The antibody covered a patch of a bacterial FYVE-type domain-containing protein where short strands and loops placed hydrophobic side chains among charged ones. All structures and binding outcomes described here came from computational prediction, not from measurement.

Target sequence: MNENYKSQCMFCGAQVGEISQRTEELVNKIYYCSKCMKNYCDQCSYEEQRDGELVQLCLRCDSRLNKIDEL

Starting antibody variable domains: VH: QVQLVQSGAEVKKPGASVKVSCKASGYTFDKQLMNWVRQAPGQGLEWMGWIFAKVTMTNYAQKVQGRVTMTADTSTSTAYMDLRSLRSDDTAVYYCARDSDYDPDDDDYGRMVWGQGTTVTVSS VL: DIVMTQTPLSLSVTPGQPASISCKSSQSVVLFNGNSELYWYLQKPGQPPQLLIYEASNRASGVPDRFSGSGSGTDFTLKISRVEAEDVGIYYCMQDFLEPYTFGQGTKVEIK

Predicted complex (target, then binder):
Amino acid sequence: MNENYKSQCMFCGAQVGEISQRTEELVNKIYYCSKCMKNYCDQCSYEEQRDGELVQLCLRCDSRLNKIDEL
Amino acid sequence: QVQLVQSGAEVKKPGASVKVSCKASGYTFDKQLMNWVRQAPGQGLEWMGWIFAKVTMTNYAQKVQGRVTMTADTSTSTAYMDLRSLRSDDTAVYYCARDSDYDPDDDDYGRMVWGQGTTVTVSS
Amino acid sequence: DIVMTQTPLSLSVTPGQPASISCKSSQSVVLFNGNSELYWYLQKPGQPPQLLIYEASNRASGVPDRFSGSGSGTDFTLKISRVEAEDVGIYYCMQDFLEPYTFGQGTKVEIK
Repeated sequence: MNENYKSQCMFCGAQVGEISQRTEELVNKIYYCSKCMKNYCDQCSYEEQRDGELVQLCLRCDSRLNKIDEL
Repeated sequence: QVQLVQSGAEVKKPGASVKVSCKASGYTFDKQLMNWVRQAPGQGLEWMGWIFAKVTMTNYAQKVQGRVTMTADTSTSTAYMDLRSLRSDDTAVYYCARDSDYDPDDDDYGRMVWGQGTTVTVSS
Repeated sequence: DIVMTQTPLSLSVTPGQPASISCKSSQSVVLFNGNSELYWYLQKPGQPPQLLIYEASNRASGVPDRFSGSGSGTDFTLKISRVEAEDVGIYYCMQDFLEPYTFGQGTKVEIK
């Protein structure tokens, strides 16, 4: 089992506390997409208001993401 | 049906720029990543990056970082790849490729769709 | 970056004979559910790449059953049970486990 892939963003490769190569910003959070079964950081996902709640969304499948790690 | 139709061949001199277009149809353009991949003559495939049009988010391969800009026009469902400061080793066929569907319940799971390719020749 | 290494780089095959192509990744490309993020593409002359195999072993729709993929972890194999003239082209393995997406060098398959 590859432990490093669990906490690593699929797009930029960063873990929480690292600088994203894509944005040059600190990664504060890692999310999991249960549809595509991959991790995405806060720099490599997007937010949208849905029913008065701000939700984080997967770039690939537009599914609501679940936070799995943070600073 | 999903189709990606690219702009025509280009001949450029070193130091110039090229902008390749990719017009998409048959799917929701701004909800799927659009990848760009190139292939030098007689060589393998090299991923260049992607654009997510809905929020104008991009990711570029490090080898082309600083020389490439990927944009999109959602009103025309067209993605663009602009490569600057061209060198002779940028001579290649450039493909757009809609990213695969990553929802395993969908029939299109795992399937990229590729454009026909655009030949860019950079010569003195 | 995950390096994908194909062998051989060139094959010349008598029609009707089998062919086998190896792809090795520099690190594991396996998801928690056991699926390998490993794909096989065929690029026929003058055409863009077309998908043959997704997730190491699943044939894409419309792909003949003479094509099969196997392997897990870092070692993967594409087999063609009986090579036909339409199978000529360059075969690539590709991973999308982590960006950057990377391709093998390609294996050119020709008919003797």

At the start, the heavy chain lay over target Phe11, Tyr46 and Leu59, while the light chain reached Tyr5, Met10 and Lys38. Target Glu48, Arg60, Asp62 and Lys38 formed salt bridges with the antibody. Residues are numbered sequentially along each chain, not by an antibody convention.

The first variant combined heavy-chain Asp103 to Thr with light-chain Glu37 to Gly and Phe97 to Leu, and was predicted to bind about as tightly as the starting design. Gly37 gave up the salt bridge to target Lys38, Leu97 still rested on target Tyr5, and position 103 only grazed target Lys35 either way. The bridge seemed dispensable in this setting, but the swaps were not kept.

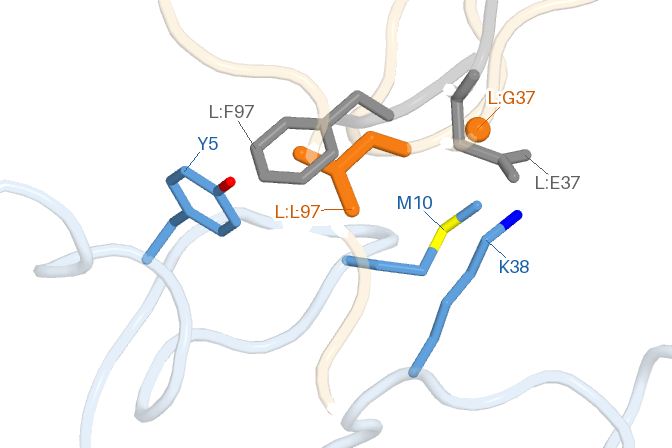
Light-chain Phe97 to Leu and Glu37 to Gly near target Tyr5, Met10 and Lys38, with old side chains gray, new ones orange and target residues blue. These views use one predicted model apiece and draw its polar contacts as dashes; only those that persist from model to model count as bonds in the text.

Light-chain Leu31 to Phe and Asp96 to Thr were together predicted to be harmless. Position 31 traded target Lys38 for Gln8 and Met10, and position 96 lost its backbone hydrogen bond to Lys38. The antibody shifted, gaining some heavy-chain contacts and losing others, and the starting design remained the best so far.

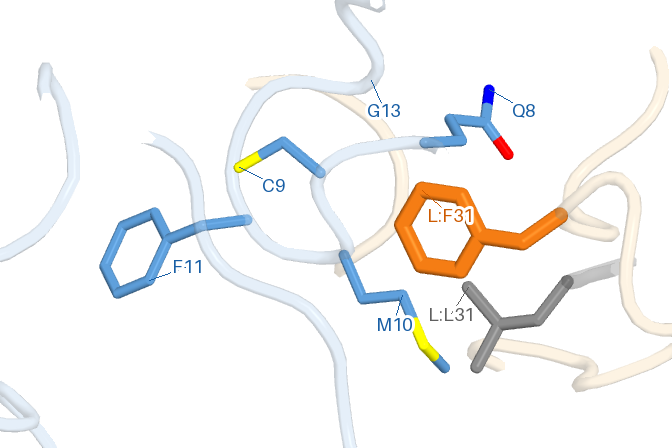
Light-chain Leu31 to Phe near target Gln8, Met10 and Phe11, with the old antibody laid onto the new pose.

Swapping heavy-chain Thr28 to Asn, Gln32 to His and Tyr102 to Gly left predicted binding essentially unchanged. Positions 28 and 32 had no lasting contact before or after. Gly102 replaced the ring's packing against target Arg60 with a hydrogen bond between backbones, which may have offset the loss. These swaps were also set aside.

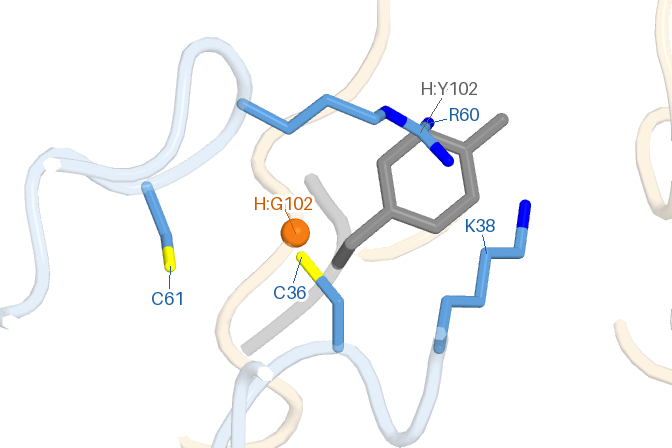
Heavy-chain Tyr102 to Gly beside target Cys36 and Arg60.

A variant with heavy-chain Phe52 to Leu and light-chain Ser28 to Lys and Phe32 to Tyr was predicted to bind more weakly. Leu52 still touched target Leu59 but no longer reached Tyr46. Light-chain Tyr32 left target Met1, Tyr5 and Lys6 for target Asn2 and Tyr32, while Lys28 found no partner. With both chains rearranging their contacts, no single swap could be blamed.

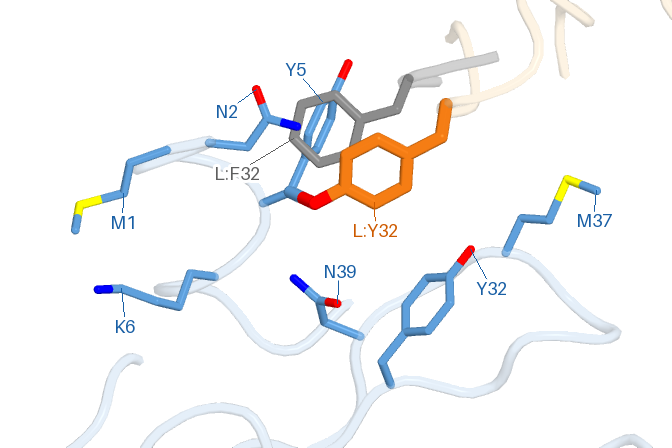
Light-chain Phe32 to Tyr among target Met1, Asn2, Tyr5, Lys6 and Tyr32.

On its own, heavy-chain Leu33 to Val was predicted to be very harmful. Leucine had packed against target Phe11, whereas valine lost that contact and merely brushed Leu59. Both side chains are hydrophobic, so the likely problem was reach: valine is a carbon shorter and left the aromatic ring less well covered.

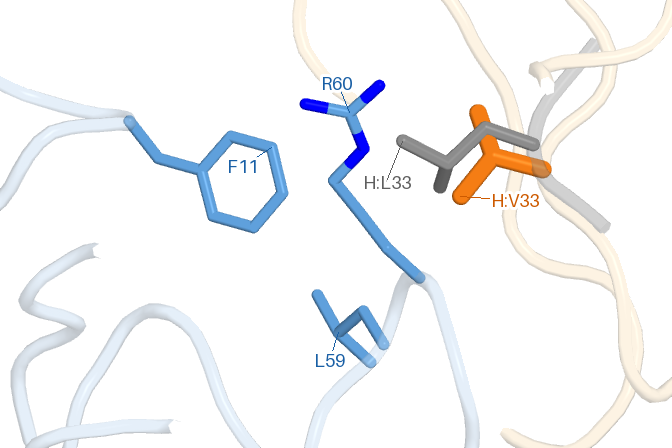
Heavy-chain Leu33 to Val near target Phe11 and Leu59.

Pairing heavy-chain Trp50 to Leu with Asp99 to Glu gave a variant predicted to bind much more weakly. Glu99 preserved the salt bridge to target Arg60. The broad tryptophan ring had spanned target Phe11 and Leu59, but leucine touched only Phe11, and heavy-chain Leu33 lost its own contact there. Poorer hydrophobic packing was a plausible cause, although the longer acid could have contributed.

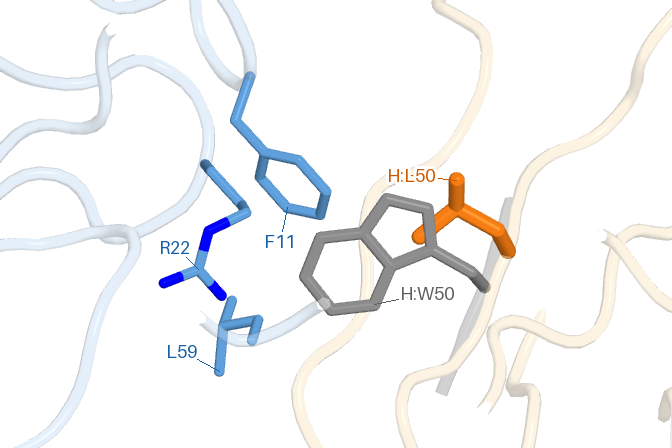
Heavy-chain Trp50 to Leu beside target Phe11 and Leu59.

With the single swap of heavy-chain Lys54 to Tyr, the antibody was predicted to bind more tightly. Lysine had lain against target Tyr46 and formed a salt bridge with Glu48. Tyrosine packed against both and hydrogen-bonded to Glu48, so its broad ring and polar tip apparently suited this strand better than a flexible, charged chain. Heavy-chain Lys31 also settled against target Asp62. This became the best design so far.

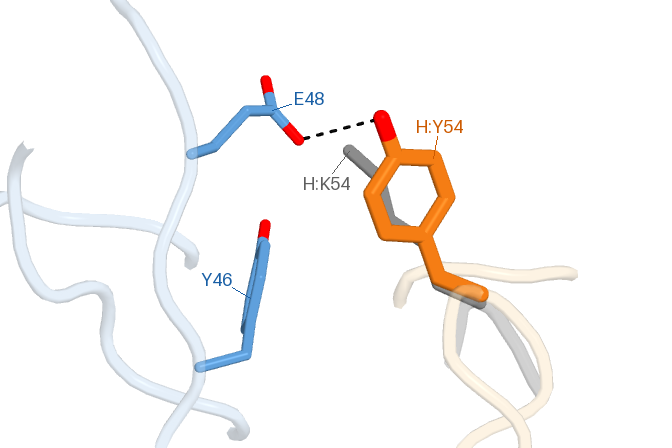
Heavy-chain Lys54 to Tyr beside target Tyr46 and Glu48.

From that design, heavy-chain Tyr54 to Asn and Ser100 to Asp were jointly predicted to be harmful. Asn54 hardly reached target Tyr46 or Glu48, and Asp100 made no salt bridge with Arg60, which the serine had grazed. The result suggested that a short polar side chain could not replace the ring, though position 100 was not tested separately. Tyr54 stayed.

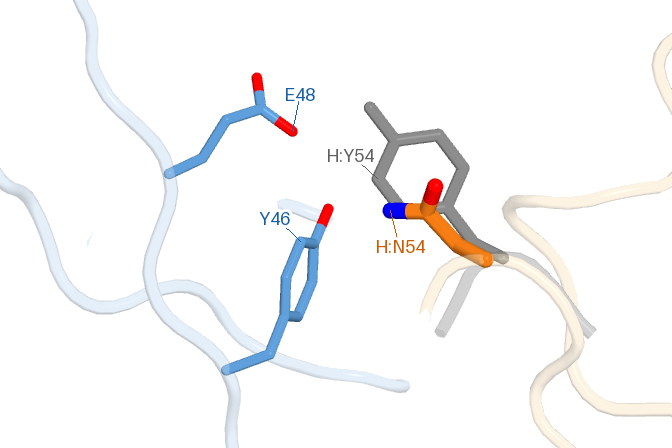
Heavy-chain Tyr54 to Asn near target Tyr46 and Glu48.

Light-chain Phe32 to Tyr, this time with Phe97 to Gln, made no appreciable difference to predicted binding. Position 32 moved from target Lys6 to Met1, and position 97 exchanged packing on target Tyr5 and Met10 for glancing contacts with Met10 and Lys38. The contacts near the target's amino terminus therefore looked unimportant. Neither swap was carried forward.

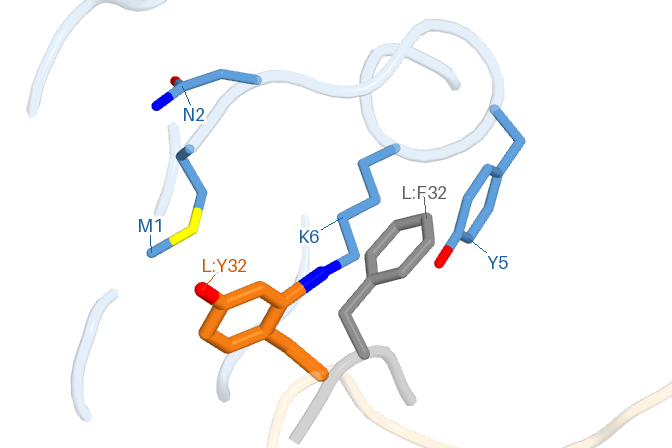
Light-chain Phe32 to Tyr near target Met1, Tyr5 and Lys6.

The variant bearing light-chain Phe97 to Tyr and Glu99 to Gln was predicted to bind far more weakly. The old side chains had packed against target Tyr5, Met10 and Phe11; the new ones instead hydrogen-bonded to the target backbone at Lys6 and Met10. The whole antibody shifted, and heavy-chain Leu33 left Phe11. The new hydrogen bonds apparently did not make up for the disturbed packing.

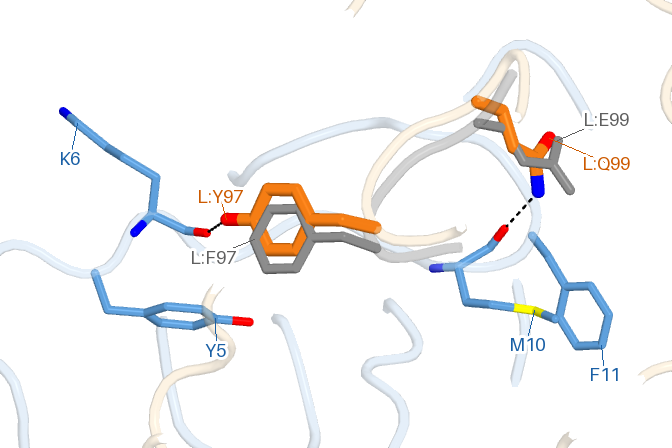
Light-chain Phe97 to Tyr and Glu99 to Gln near target Tyr5, Lys6, Met10 and Phe11, with the old antibody laid onto the new pose.

Light-chain Phe97 to Trp and Leu98 to Tyr were predicted to be harmless as a pair. Trp97 left target Tyr5, kept Met10 and gained a backbone hydrogen bond to Lys38, while Tyr98 extended from Met10 to Gly13. This loop evidently had room for larger rings, but the best design so far was unchanged.

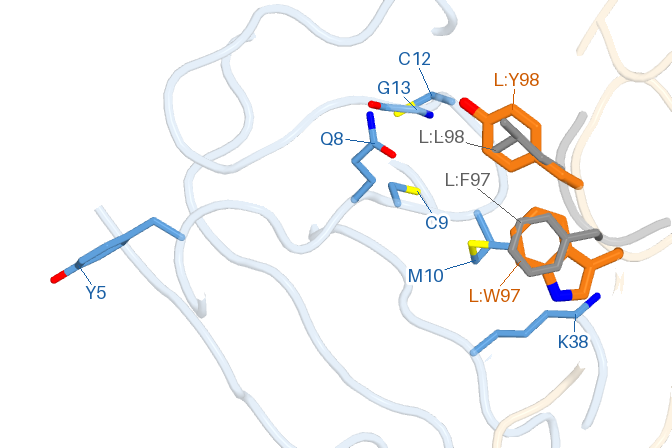
Light-chain Phe97 to Trp and Leu98 to Tyr around target Tyr5, Met10, Gly13 and Lys38.

Heavy-chain Phe52 to His together with light-chain Glu99 to Gly was predicted to be helpful. Histidine gave up target Tyr46 but kept its packing on Leu59 and hydrogen-bonded to that residue's backbone, which a phenylalanine ring cannot do. Gly99 replaced packing on target Phe11 with a backbone-to-backbone hydrogen bond to Met10. Light-chain Leu98 and Tyr101 also gained packing on target Gln8 and Arg60, respectively. Either swap might have been responsible, and both entered the best design so far.

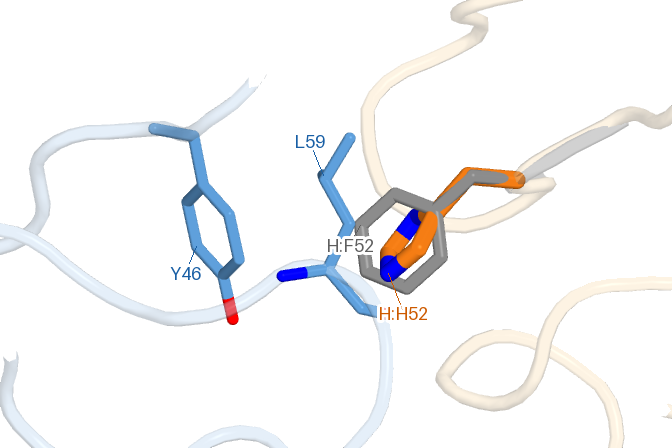
Heavy-chain Phe52 to His near target Tyr46 and Leu59.

Next came heavy-chain Leu33 to Arg with light-chain Val30 to Ser and Asp96 to Thr, a combination predicted to be severely harmful. No reliable bound arrangement emerged, so the new contacts could not be read. Val30 had made no lasting contact, but Leu33 had covered target Phe11, and Asp96 had by now formed salt bridges with target Lys38 and Arg60. Placing a charge by the hydrophobic ring and removing the acid were both plausible causes.

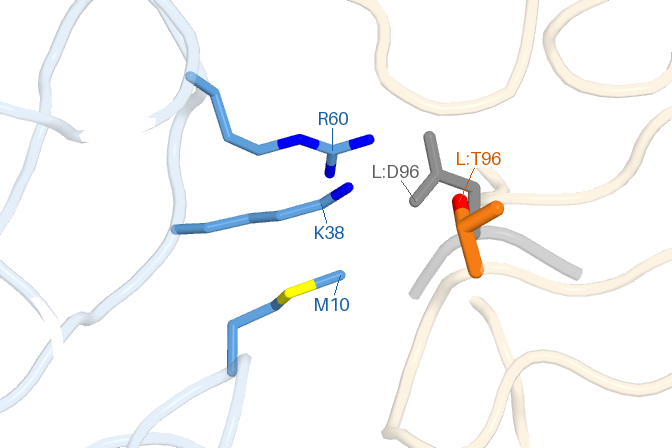
Light-chain Asp96 to Thr near target Met10, Lys38 and Arg60, with the variant laid onto the earlier design's pose.

A variant combining heavy-chain Tyr102 to Lys with light-chain Phe32 to Ser and Leu98 to Phe was predicted to bind more tightly. Phe98 added target Gly13 to its contacts with Gln8 and Met10, while position 32 remained marginal. Lys102 kept the packing on target Cys36 and Arg60, but lost a hydrogen bond and put a positive charge near that arginine, hardly an obvious benefit. Elsewhere, heavy-chain Asp103 gained a salt bridge to target Lys35, light-chain Phe97 engaged target Lys38, and heavy-chain His52 lost its hydrogen bond. The credit could not be divided, and all three swaps were carried forward.

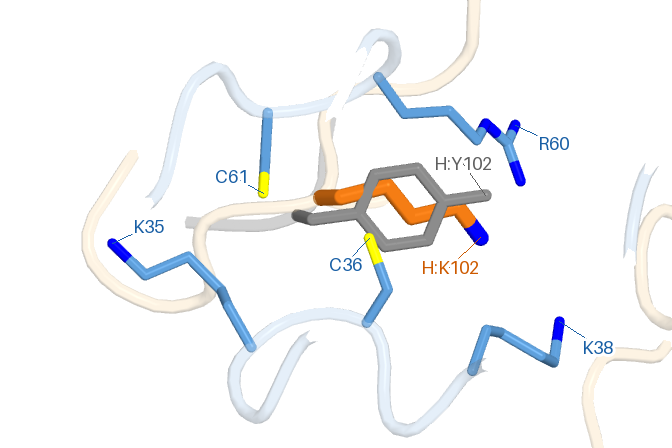
Heavy-chain Tyr102 to Lys among target Lys35, Cys36 and Arg60.

Weaker binding was predicted when heavy-chain Tyr54 to Phe and Ser100 to Tyr were joined by light-chain Glu37 to Phe. Lacking the hydroxyl, Phe54 kept target Tyr46 but lost Glu48. Phe37 traded the salt bridge with target Lys38 for packing on Met37 and Lys38, and Tyr100 only skimmed Arg60. The lost polar contacts may have outweighed the added hydrophobic surface.

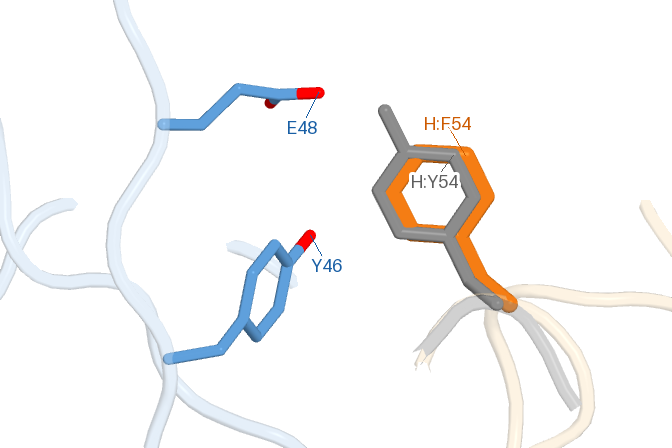
Heavy-chain Tyr54 to Phe beside target Tyr46 and Glu48.

Light-chain Glu37 to Gln and Phe98 to Tyr were together predicted to be harmful. The neutral amide could not form the salt bridge to target Lys38, and Tyr98 held Met10 but not Gln8 or Gly13. The bridge from heavy-chain Asp103 to target Lys35 also disappeared. Since related swaps at both positions had been tolerated earlier, their effects probably depended on the surrounding residues.

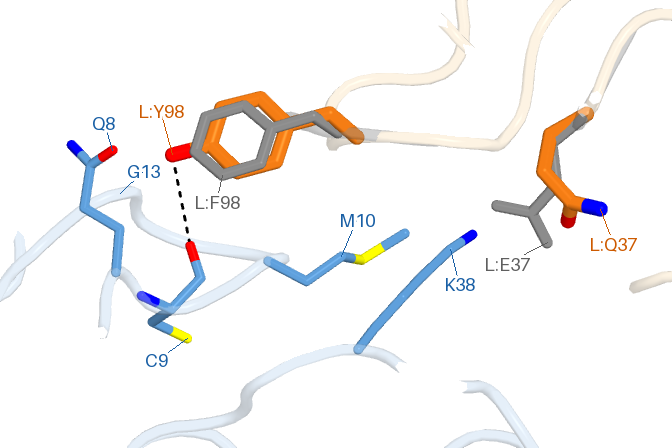
Light-chain Phe98 to Tyr and Glu37 to Gln near target Gln8, Met10, Gly13 and Lys38.

With heavy-chain Leu33 to Ile and light-chain Asp96 to Gln and Phe97 to Asp, the antibody was predicted to bind more weakly. Ile33 kept target Phe11 and added Leu59, although heavy-chain Trp50 lost Leu59. Gln96 gave up the salt bridge to target Arg60, while Asp97 replaced packing and a backbone hydrogen bond at Lys38 with a salt bridge. Moving the acid along the loop may have been a poor trade, but the swaps were not separated.

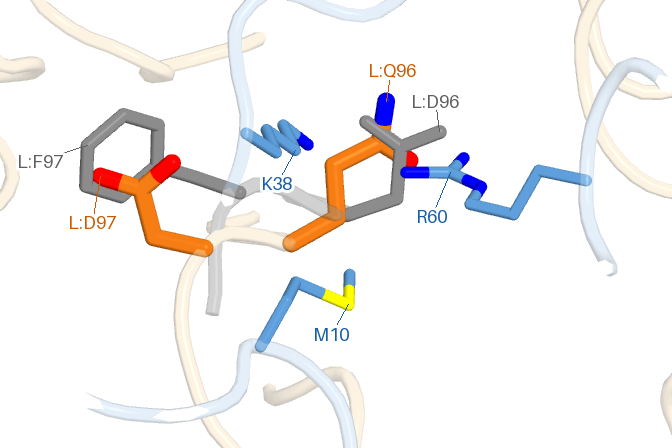
Light-chain Asp96 to Gln and Phe97 to Asp near target Met10, Lys38 and Arg60.

The best design overall thus carried heavy-chain His52, Tyr54 and Lys102 with light-chain Ser32, Phe98 and Gly99. It was predicted to bind much more tightly than the starting antibody, with a confidently modelled interface.

Final sequences: VH: QVQLVQSGAEVKKPGASVKVSCKASGYTFDKQLMNWVRQAPGQGLEWMGWIHAYVTMTNYAQKVQGRVTMTADTSTSTAYMDLRSLRSDDTAVYYCARDSDKDPDDDDYGRMVWGQGTTVTVSS VL: DIVMTQTPLSLSVTPGQPASISCKSSQSVVLSNGNSELYWYLQKPGQPPQLLIYEASNRASGVPDRFSGSGSGTDFTLKISRVEAEDVGIYYCMQDFFGPYTFGQGTKVEIK

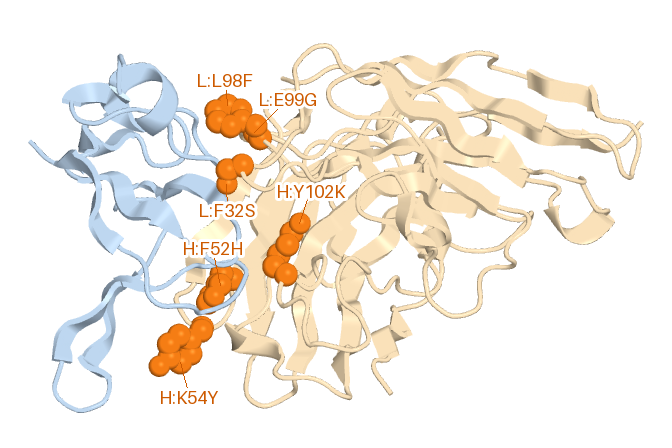
The whole final complex, with the target pale blue, the antibody pale orange and side chains that differ from the start as orange spheres.

The predictions favored covering target Phe11 and Leu59 with hydrophobic side chains of sufficient reach, supplied by heavy-chain Leu33 and Trp50. At target Tyr46 and Glu48 they favored a ring with a hydrogen-bonding tip, heavy-chain Tyr54. These preferences at positions 33 and 54 were the best supported, because each rested on a single swap.

Evidence from combined swaps favored heavy-chain His52 against target Leu59, and light-chain Phe98 and Gly99 along the target loop around Met10. It also favored keeping acids opposite the target's basic residues: heavy-chain Asp99 and light-chain Asp96 at Arg60, light-chain Glu37 at Lys38, and heavy-chain Asp103 at Lys35. Contacts with the target's amino terminus appeared optional. The changes to avoid, on these predictions, were shortening or charging the side chains over Phe11, removing the ring or hydroxyl facing Tyr46 and Glu48, and trading established packing for polar contacts that displaced the antibody.